# Fitting a two-helix minibinder to ribosome-binding factor A

This site on cyanobacterial ribosome-binding factor A poses a mixed chemical problem: greasy side chains on helices and strands sit among acids and bases. A binder has to cover the hydrophobic surface without stranding the charges around it.

Target sequence: MANSRRVEKVSSLIRKEISQMLISGIKDDRVGAGMVSILDVEMSGDLQHAKVFVSIYGTPEAKAETMEGLKACTPFVRRELGHRIRLRHTPEIRFVHDSSLEKGDQIIDLINRITPHDVPSAEEE

Starting minibinder: PSEYQITMLLLITSMVRAIYLKLKAKKANTPKVRRQLKETMEDIKYYREEAMYMAYQAKKHGLPLQ

Predicted starting complex, target first:
Amino acid sequence: MANSRRVEKVSSLIRKEISQMLISGIKDDRVGAGMVSILDVEMSGDLQHAKVFVSIYGTPEAKAETMEGLKACTPFVRRELGHRIRLRHTPEIRFVHDSSLEKGDQIIDLINRITPHDVPSAEEE
Amino acid sequence: PSEYQITMLLLITSMVRAIYLKLKAKKANTPKVRRQLKETMEDIKYYREEAMYMAYQAKKHGLPLQ
């Protein structure tokens, strides 16, 4: 079993790599139906399984379509992860929809605050 | 997608993650959550600065942001 700090570091690395894959590497049109954000990666202590928590901005139909696309591309994501990081065994990947941000007002407020010169008021927090 | 578009999407996703982590911290402000939030705020700063630099360079050279 890896210690908790090592698990945290591996989880962070996987999150960053999968985020980049979703933005620039996935060819399945369904993945683009909604806007996907990777919220967290929870690794098992033996580093064999990774739950990838996602938030999806869009209509309920777009969210469902995006989740189907993510499910279909899971083998590709796992394979690409194996090429990008140096782990003894590439973990099994499972995408899990997180609805904690589903009240879109928070995300809409965030998008409206993004300008070249501005940082949201939450920056200091 | 262009380098700028990728950077803007990474900025947006990092800000969404920051909101999520702030909500999580309200429930349980653990050392782990604090580390995650600090890392995320650093990512936001980095991607924002990168996006601003790309926009400046494009405007300076009369190029579209792509």
């Amino acid at each position: 079993m890896a210690n908790s700090r090592r698990v945290e570091k591996v989880s962070s690395l996987i999150r960053k790599e999968i985020s980049q894959m979703l933005i620039s590497g996935i060819k399945d049109d369904r993945v683009g139906a909604g806007m996907v954000s990777i919220l967290d990666v929870e690794m098992s202590g033996d580093l064999q399984h990774a739950k990838v928590f996602v938030s999806i901005y869009g209509t309920p139909e777009a969210k469902a379509e995006t989740m189907e696309g993510l499910k279909a591309c899971t083998p590709f994501v796992r394979r690409e992860l194996g090429h990008r990081i140096r782990l003894r065994h590439t973990p099994e990947i499972r995408f899990v929809h997180d609805s904690s941000l589903e009240k879109g007002d928070q995300i809409i407020d965030l998008i409206n605050r993004i300008t070249p010169h501005d940082v949201p008021s939450a920056e200091e927090e | 997608p262009s380098e700028y578009q990728i950077t803007m999407l990474l900025l947006i996703t990092s800000m969404v993650r920051a909101i999520y982590l702030k909500l999580k911290a309200k429930k349980a402000n653990t050392p782990k959550v604090r580390r995650q939030l600090k890392e995320t705020m650093e990512d936001i700063k980095y991607y924002r600065e990168e996006a601003m630099y790309m926009a400046y360079q494009a405007k300076k050279h009369g190029l579209p942001l792509q």

The binder's first helix lies across target I23, S37, L39 and L110, while its second faces the charged helix carrying target E8, R15 and K16. Nothing here is measured in a lab: the structures are predicted, and each effect is judged from the computed interface. Every trial mutates the reference, meaning the best binder so far.

## Trial 1

The M8→F/R48→M variant, modelled with the target, is seemingly a far weaker binder. Binder M8 only grazes target I114 in the reference, and R48 has no stable partner. The variant cannot be placed with confidence, so contacts offer no explanation.

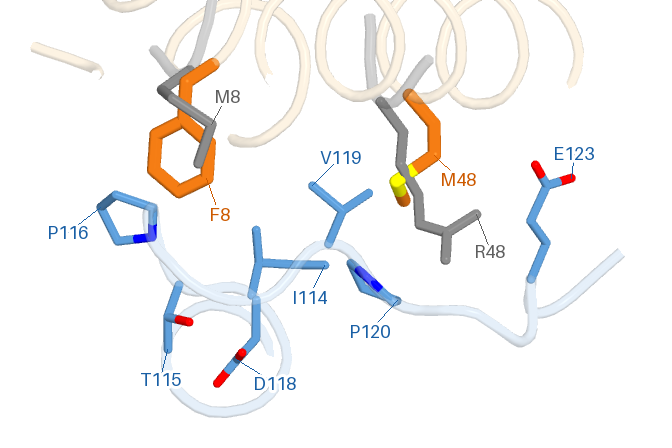
M8→F/R48→M near target I114, D118 and V119, with old side chains gray, new ones orange and target residues blue. The close-ups each come from a single predicted structure, whose polar contacts are dashed; only those that persist from model to model count as bonds in the text.

## Trial 2

Following T13→Y/I19→A, predicted binding is reduced. Tyrosine keeps threonine's contact with target S37 and adds I23, but alanine gives up isoleucine's packing on target Q106 and L110. The binder shifts, and its I12 leaves target M35 and I114. Either added bulk or lost packing could be responsible.

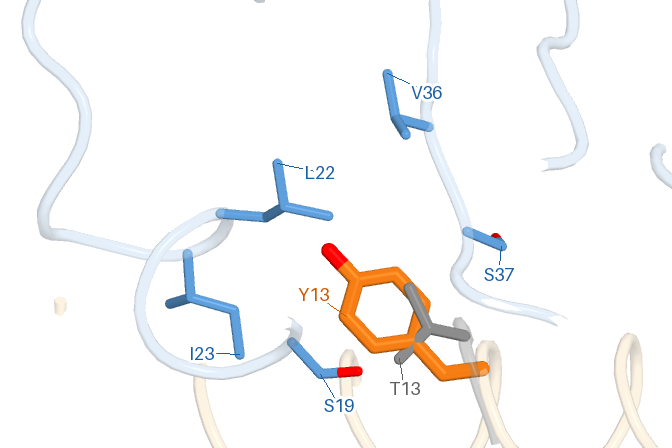
T13→Y beside target I23 and S37.

## Trial 3

Variant T13→P/M15→L/R48→K behaves as a compromised binder in the model. Proline still meets target S37 but probably strains the first helix. Leucine loses methionine's hold on target L110 and I114, and position 48 remains unpaired.

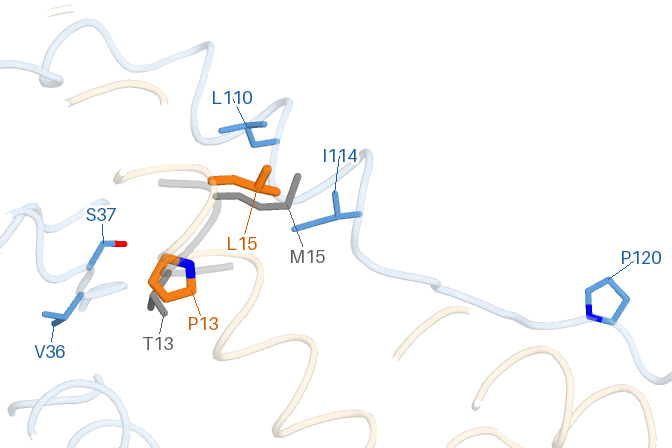
T13→P/M15→L with target S37, L110 and I114.

## Trial 4

The predicted affinity of M15→K/I19→M/M52→H is higher than the reference's. Lysine's hydrocarbon stem keeps methionine's contact with target L110, though not I114, while its amine pairs with D118. Flexible M19 adds target L101 and I107 to Q106 and L110, and position 52, previously free, now meets target P120. Binder Y4, M8 and L11 also settle against target D118 and V119.

Each mutation could contribute, and all three carry forward into the new reference.

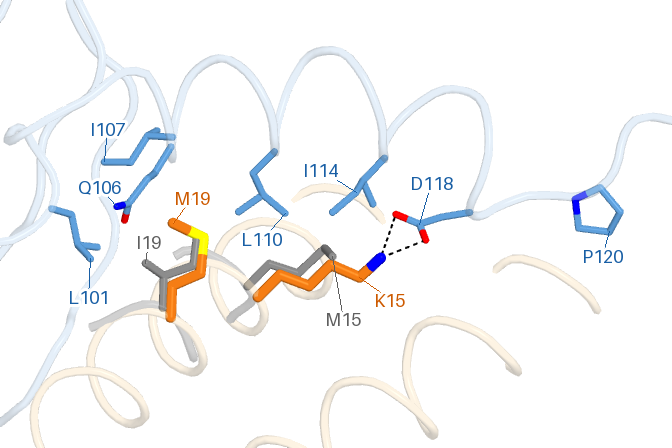
M15→K/I19→M among target L101, I107, L110 and D118.

## Trial 5

Modelled in complex, Y20→H/K32→Q is seemingly a weaker binder. Histidine keeps target L39 but loses L101, and glutamine rests on target E8 as lysine does, without the complementary charge. Binder Y4, M8 and L11 lose their new contacts. A smaller, polar ring may suit these leucines poorly.

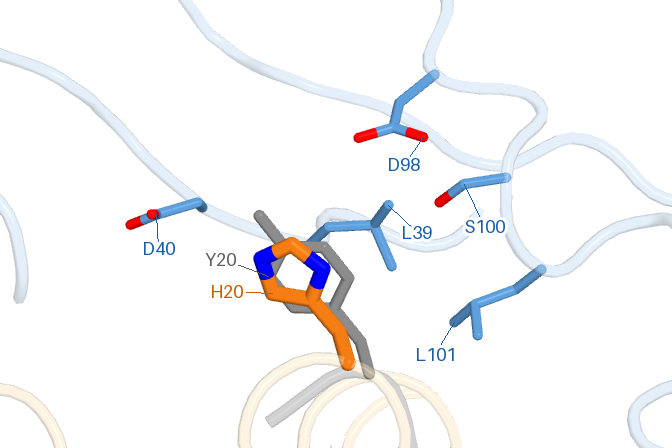
Y20→H beside target L39 and L101.

## Trial 6

After I12→F/K59→Q, computed binding is essentially unaltered. Phenylalanine extends from target M35 to L110, I111 and I114, and previously unengaged position 59 touches target A122, while binder Y4 and M8 leave target V119. There appears to be room for a ring, but no net gain, and the reference stays.

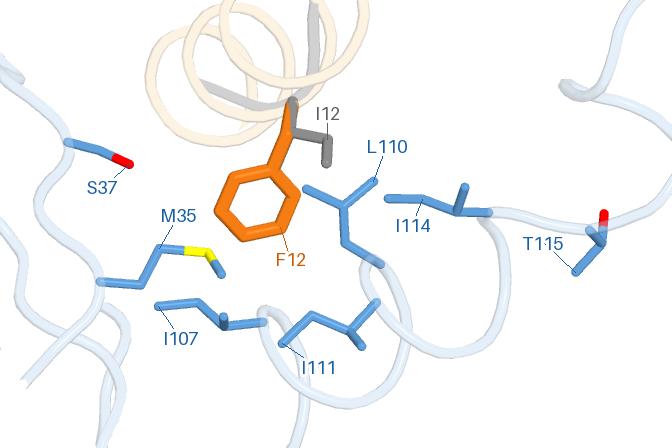
I12→F among target M35, L110, I111 and I114.

## Trial 7

Variant R35→Y/Q36→D/E39→G behaves as a severely compromised binder in the prediction. Binder R35's salt bridge to target E8 disappears, as do E39's links to target S12 and K16. Aspartate trades Q36's hydrogen bond to target D40 for a position near the like-charged E8. Dismantling this polar network probably outweighs removing the repulsion between binder R35 and target R5.

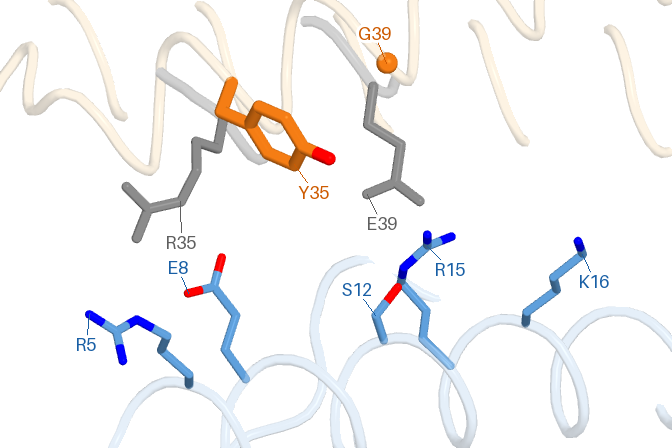
R35→Y/E39→G facing target R5, E8, S12 and K16.

## Trial 8

For Y4→I/R17→L/K32→R, predicted affinity is much lower. Leucine escapes arginine's repulsion from target R15 and packs on L39, but cannot hydrogen-bond to that residue's backbone. Position 4 loses target V119, and the binder shifts. R32 gains salt bridges to target E8 and D40, apparently too little compensation.

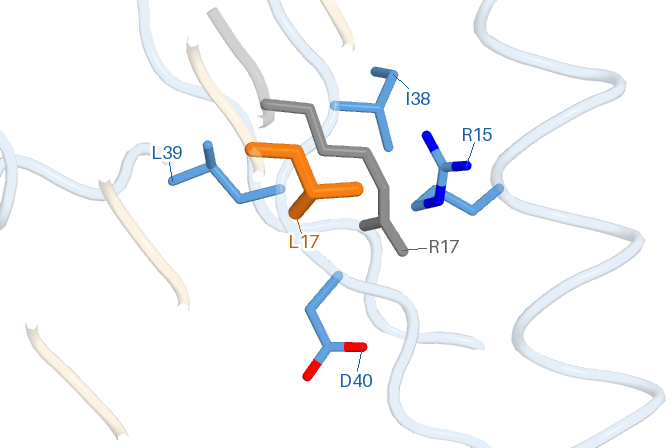
R17→L near target R15, L39 and D40.

## Trial 9

The modelled Y20→L/H52→Y variant looks like a far weaker binder. Leucine retains target L39 and L101, and Y52 adds target V119 to P120. New polar contacts form elsewhere, while binder Y4, M8 and L11 disengage. These changes do not readily explain so large a drop.

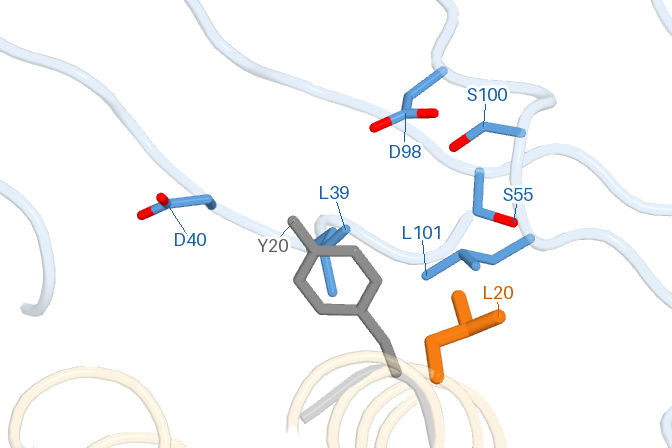
Y20→L beside target L39 and L101.

## Trial 10

Following I6→T/D43→E, predicted binding is enhanced. Threonine preserves the contact with target I23, and binder P1 gains target S24. In the reference, D43 hardly reaches target R15, whereas glutamate, one methylene longer, forms salt bridges with R15 and K16. That reach is the likelier explanation, though it is not tested alone. Both mutations join the reference.

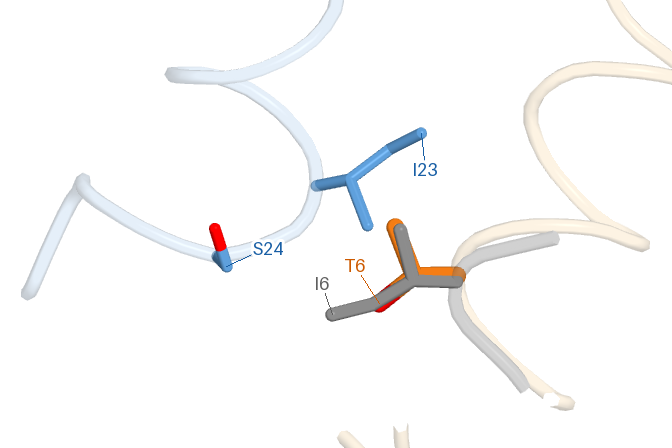
I6→T beside target I23 and S24.

## Trial 11

In the model, L9→V/Y20→Q/R48→Y behaves as a badly compromised binder. Valine keeps target I23. Glutamine leaves target L39 and hydrogen-bonds to S55, Y57 and the L101 backbone. Y48 exchanges the salt bridge that R48 now makes with target D118 for contacts with P120 and S121. The binder shifts, suggesting that new hydrogen bonds cannot make up for the original fit.

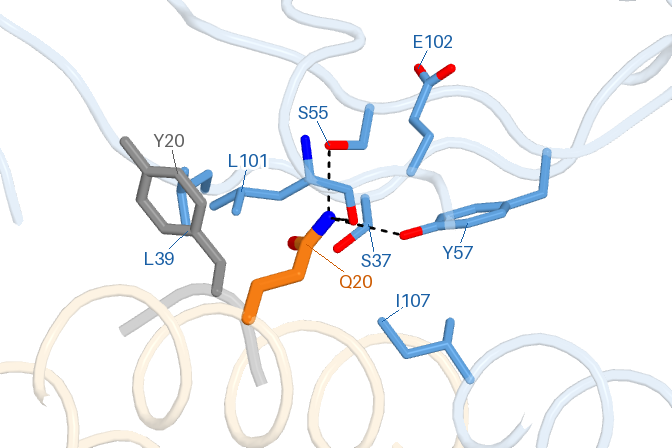
Y20→Q among target L39, S55, Y57 and L101.

## Trial 12

The computed affinity of L23→Y/Q36→F is lower than the reference's. Position 23 goes from brushing target S100 and L101 to no lasting contact. Phenylalanine lies against target D40 but cannot replace glutamine's hydrogen bond, and binder R17 loses its bonds to target L39 and D40. This carboxylate probably needs polar company.

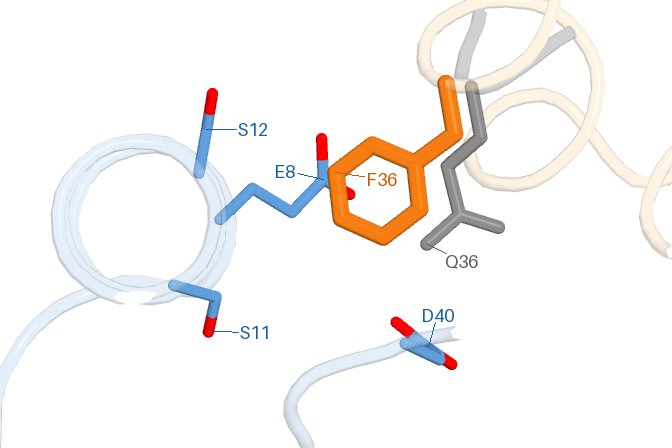
Q36→F near target E8 and D40.

## Trial 13

Modelled with the target, M19→F/R48→D is seemingly no different as a binder. The ring keeps target L101 and L110 but loses Q106 and I107, and aspartate drops the bridge to target D118. The binder shifts and its H52 leaves target P120, so these contacts look dispensable here. The reference is unchanged.

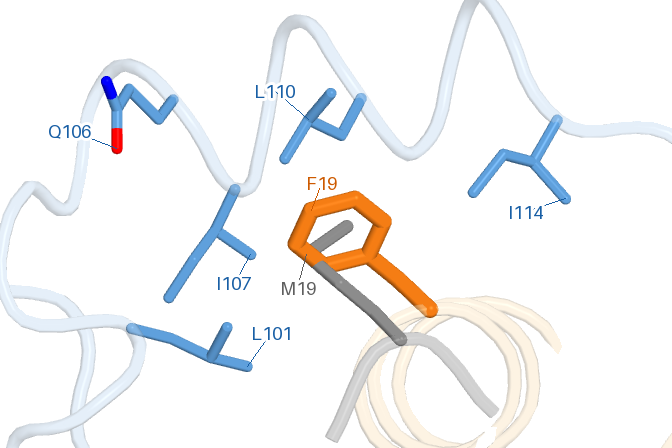
M19→F among target L101, Q106, I107 and L110.

## Trial 14

After M8→L/R48→F, predicted binding is sharply reduced. Position 8 moves from target V119 to I114, and phenylalanine finds no partner to replace target D118. Again the binder shifts and H52 disengages. Trial 13 tolerates losing that salt bridge, so suspicion falls on replacing M8 or making position 48 hydrophobic, both also features of trial 1.

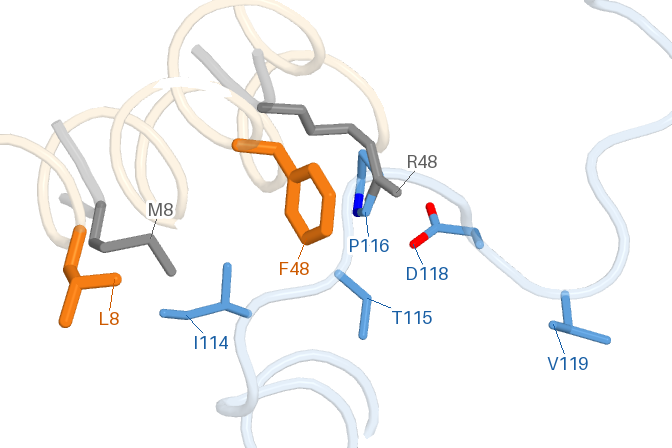
M8→L/R48→F near target I114, D118 and V119.

## Trial 15

Variant L10→V/L11→I/E39→A behaves as a poorer binder in the calculation. Valine scarcely reaches target I23, and isoleucine keeps target I114 but loses D118. Alanine abandons glutamate's bonds to target S12, R15 and K16, while binder R17 and Q36 release target D40. Both thinner packing and lost polar bonds may matter.

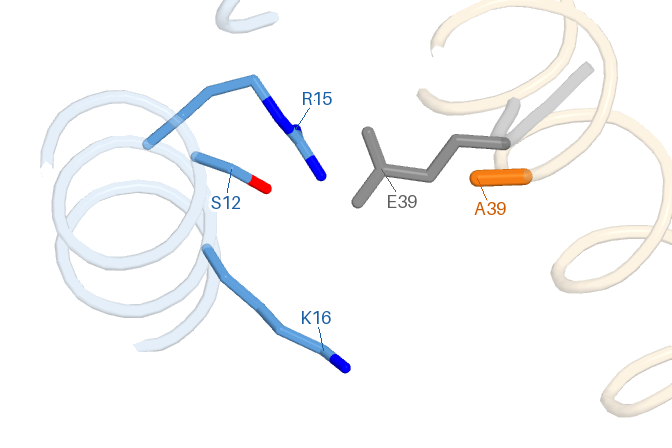
E39→A facing target S12, R15 and K16.

## Trial 16

With K32→L/E39→M, predicted affinity is much lower. Leucine still touches target E8 but offers no countercharge, and methionine makes none of glutamate's bonds. Binder Q36, M19 and H52 lose contacts too. With glycine, alanine and methionine all appearing in weaker predictions, position 39 seems to need its carboxylate more than its bulk.

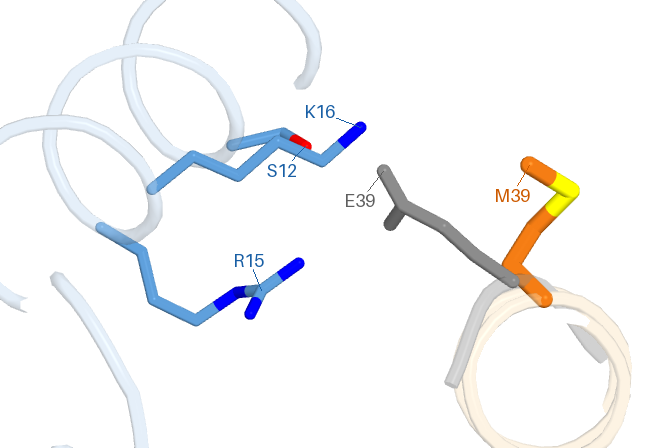
E39→M facing target S12, R15 and K16.

## Trial 17

The R17→Y/K32→W variant is seemingly a far weaker binder when modelled. Tyrosine packs on target R15 and L39 but forfeits arginine's backbone hydrogen bond and its salt bridge to target D40. Tryptophan stays on target E8, which loses its bridge to binder R35. A new hydrogen bond from binder Y20 to target D40 apparently cannot compensate.

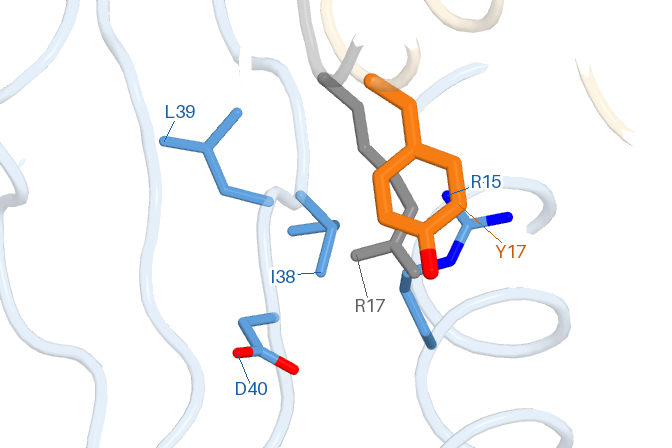
R17→Y near target R15, L39 and D40.

## Trial 18

Following I12→V/Y20→F, computed binding is effectively unaltered, and the reference stands. Valine retains target M35 and I114, while phenylalanine keeps target L39 but loses L101. Set against histidine, leucine and glutamine, this suggests that position 20 needs the six-membered aromatic ring more than the hydroxyl.

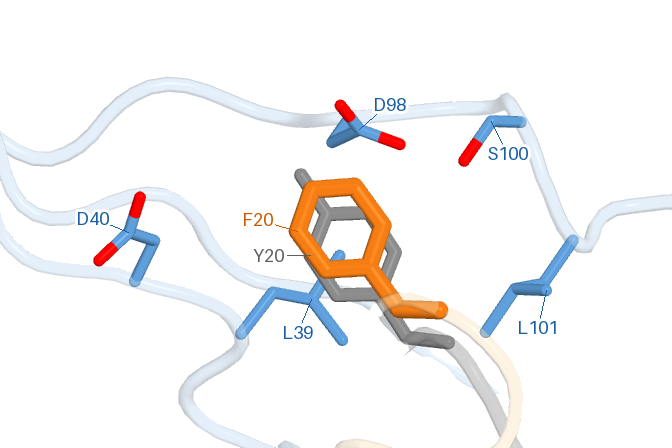
I12→V/Y20→F is represented by its Y20→F mutation, beside target L39 and L101.

## Trial 19

Variant T13→H/R17→E/K59→H behaves as a heavily compromised binder in the model. Histidine 13 adds packing on target I23 and M35 and hydrogen bonds to V36 and S37, while position 59 loses its faint contact with target A122 and E124. Glutamate turns repulsion from target R15 into a salt bridge, but surrenders the L39 backbone and D40. Arginine's donor groups may be worth more than that charge match.

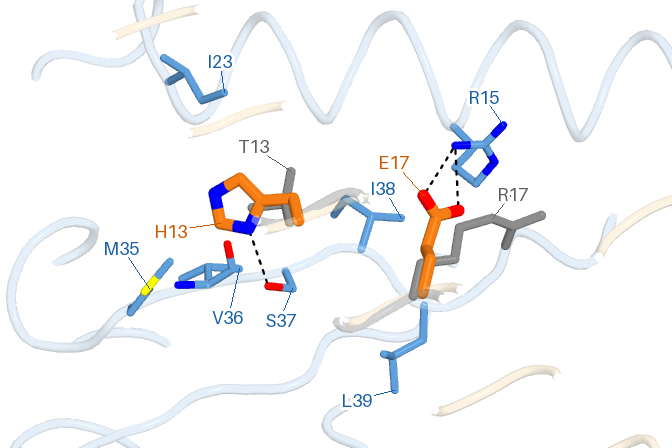
T13→H/R17→E among target R15, V36, S37 and L39.

## What the target asks of a binder

The best design comes from trial 10. It carries I6→T/M15→K/I19→M/D43→E/M52→H and is predicted to bind far better than the start, with a confidently modelled interface.

Final minibinder: PSEYQTTMLLLITSKVRAMYLKLKAKKANTPKVRRQLKETMEEIKYYREEAHYMAYQAKKHGLPLQ

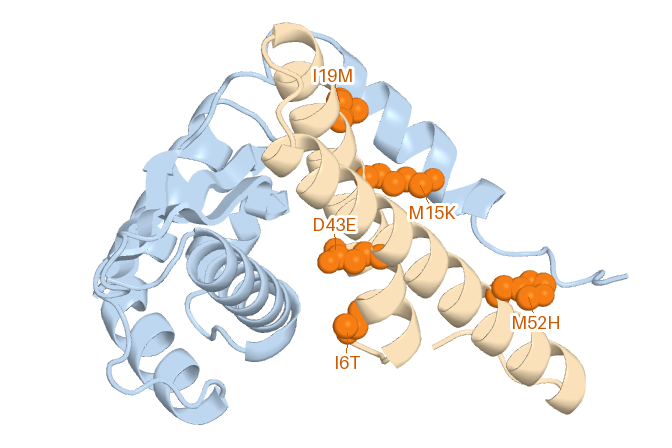
The final complex, with the target pale blue, the binder pale orange and side chains that differ from the start as orange spheres.

Because mutations always arrive together, individual preferences remain inferences. On the first helix, the predictions favor leucines at 9 and 10 against target I23, methionine or phenylalanine at 19 against target L110, and tyrosine or phenylalanine at 20 against target L39. Position 12 accepts hydrophobes of varied size. Lysine at 15 suits the boundary between target L110 and D118, and arginine at 17 serves the target's L39 backbone and D40, despite nearby R15.

On the second helix, they favor complementary polarity: bases at 32 and 35 near target E8, glutamine at 36 for target D40, and glutamates at 39 and 43 for target R15 and K16.

They disfavor replacing these polar groups with hydrophobes, putting proline or a bulky ring at 13, and changing M8 while making position 48 hydrophobic. Extra contacts alone do not reliably improve predicted binding.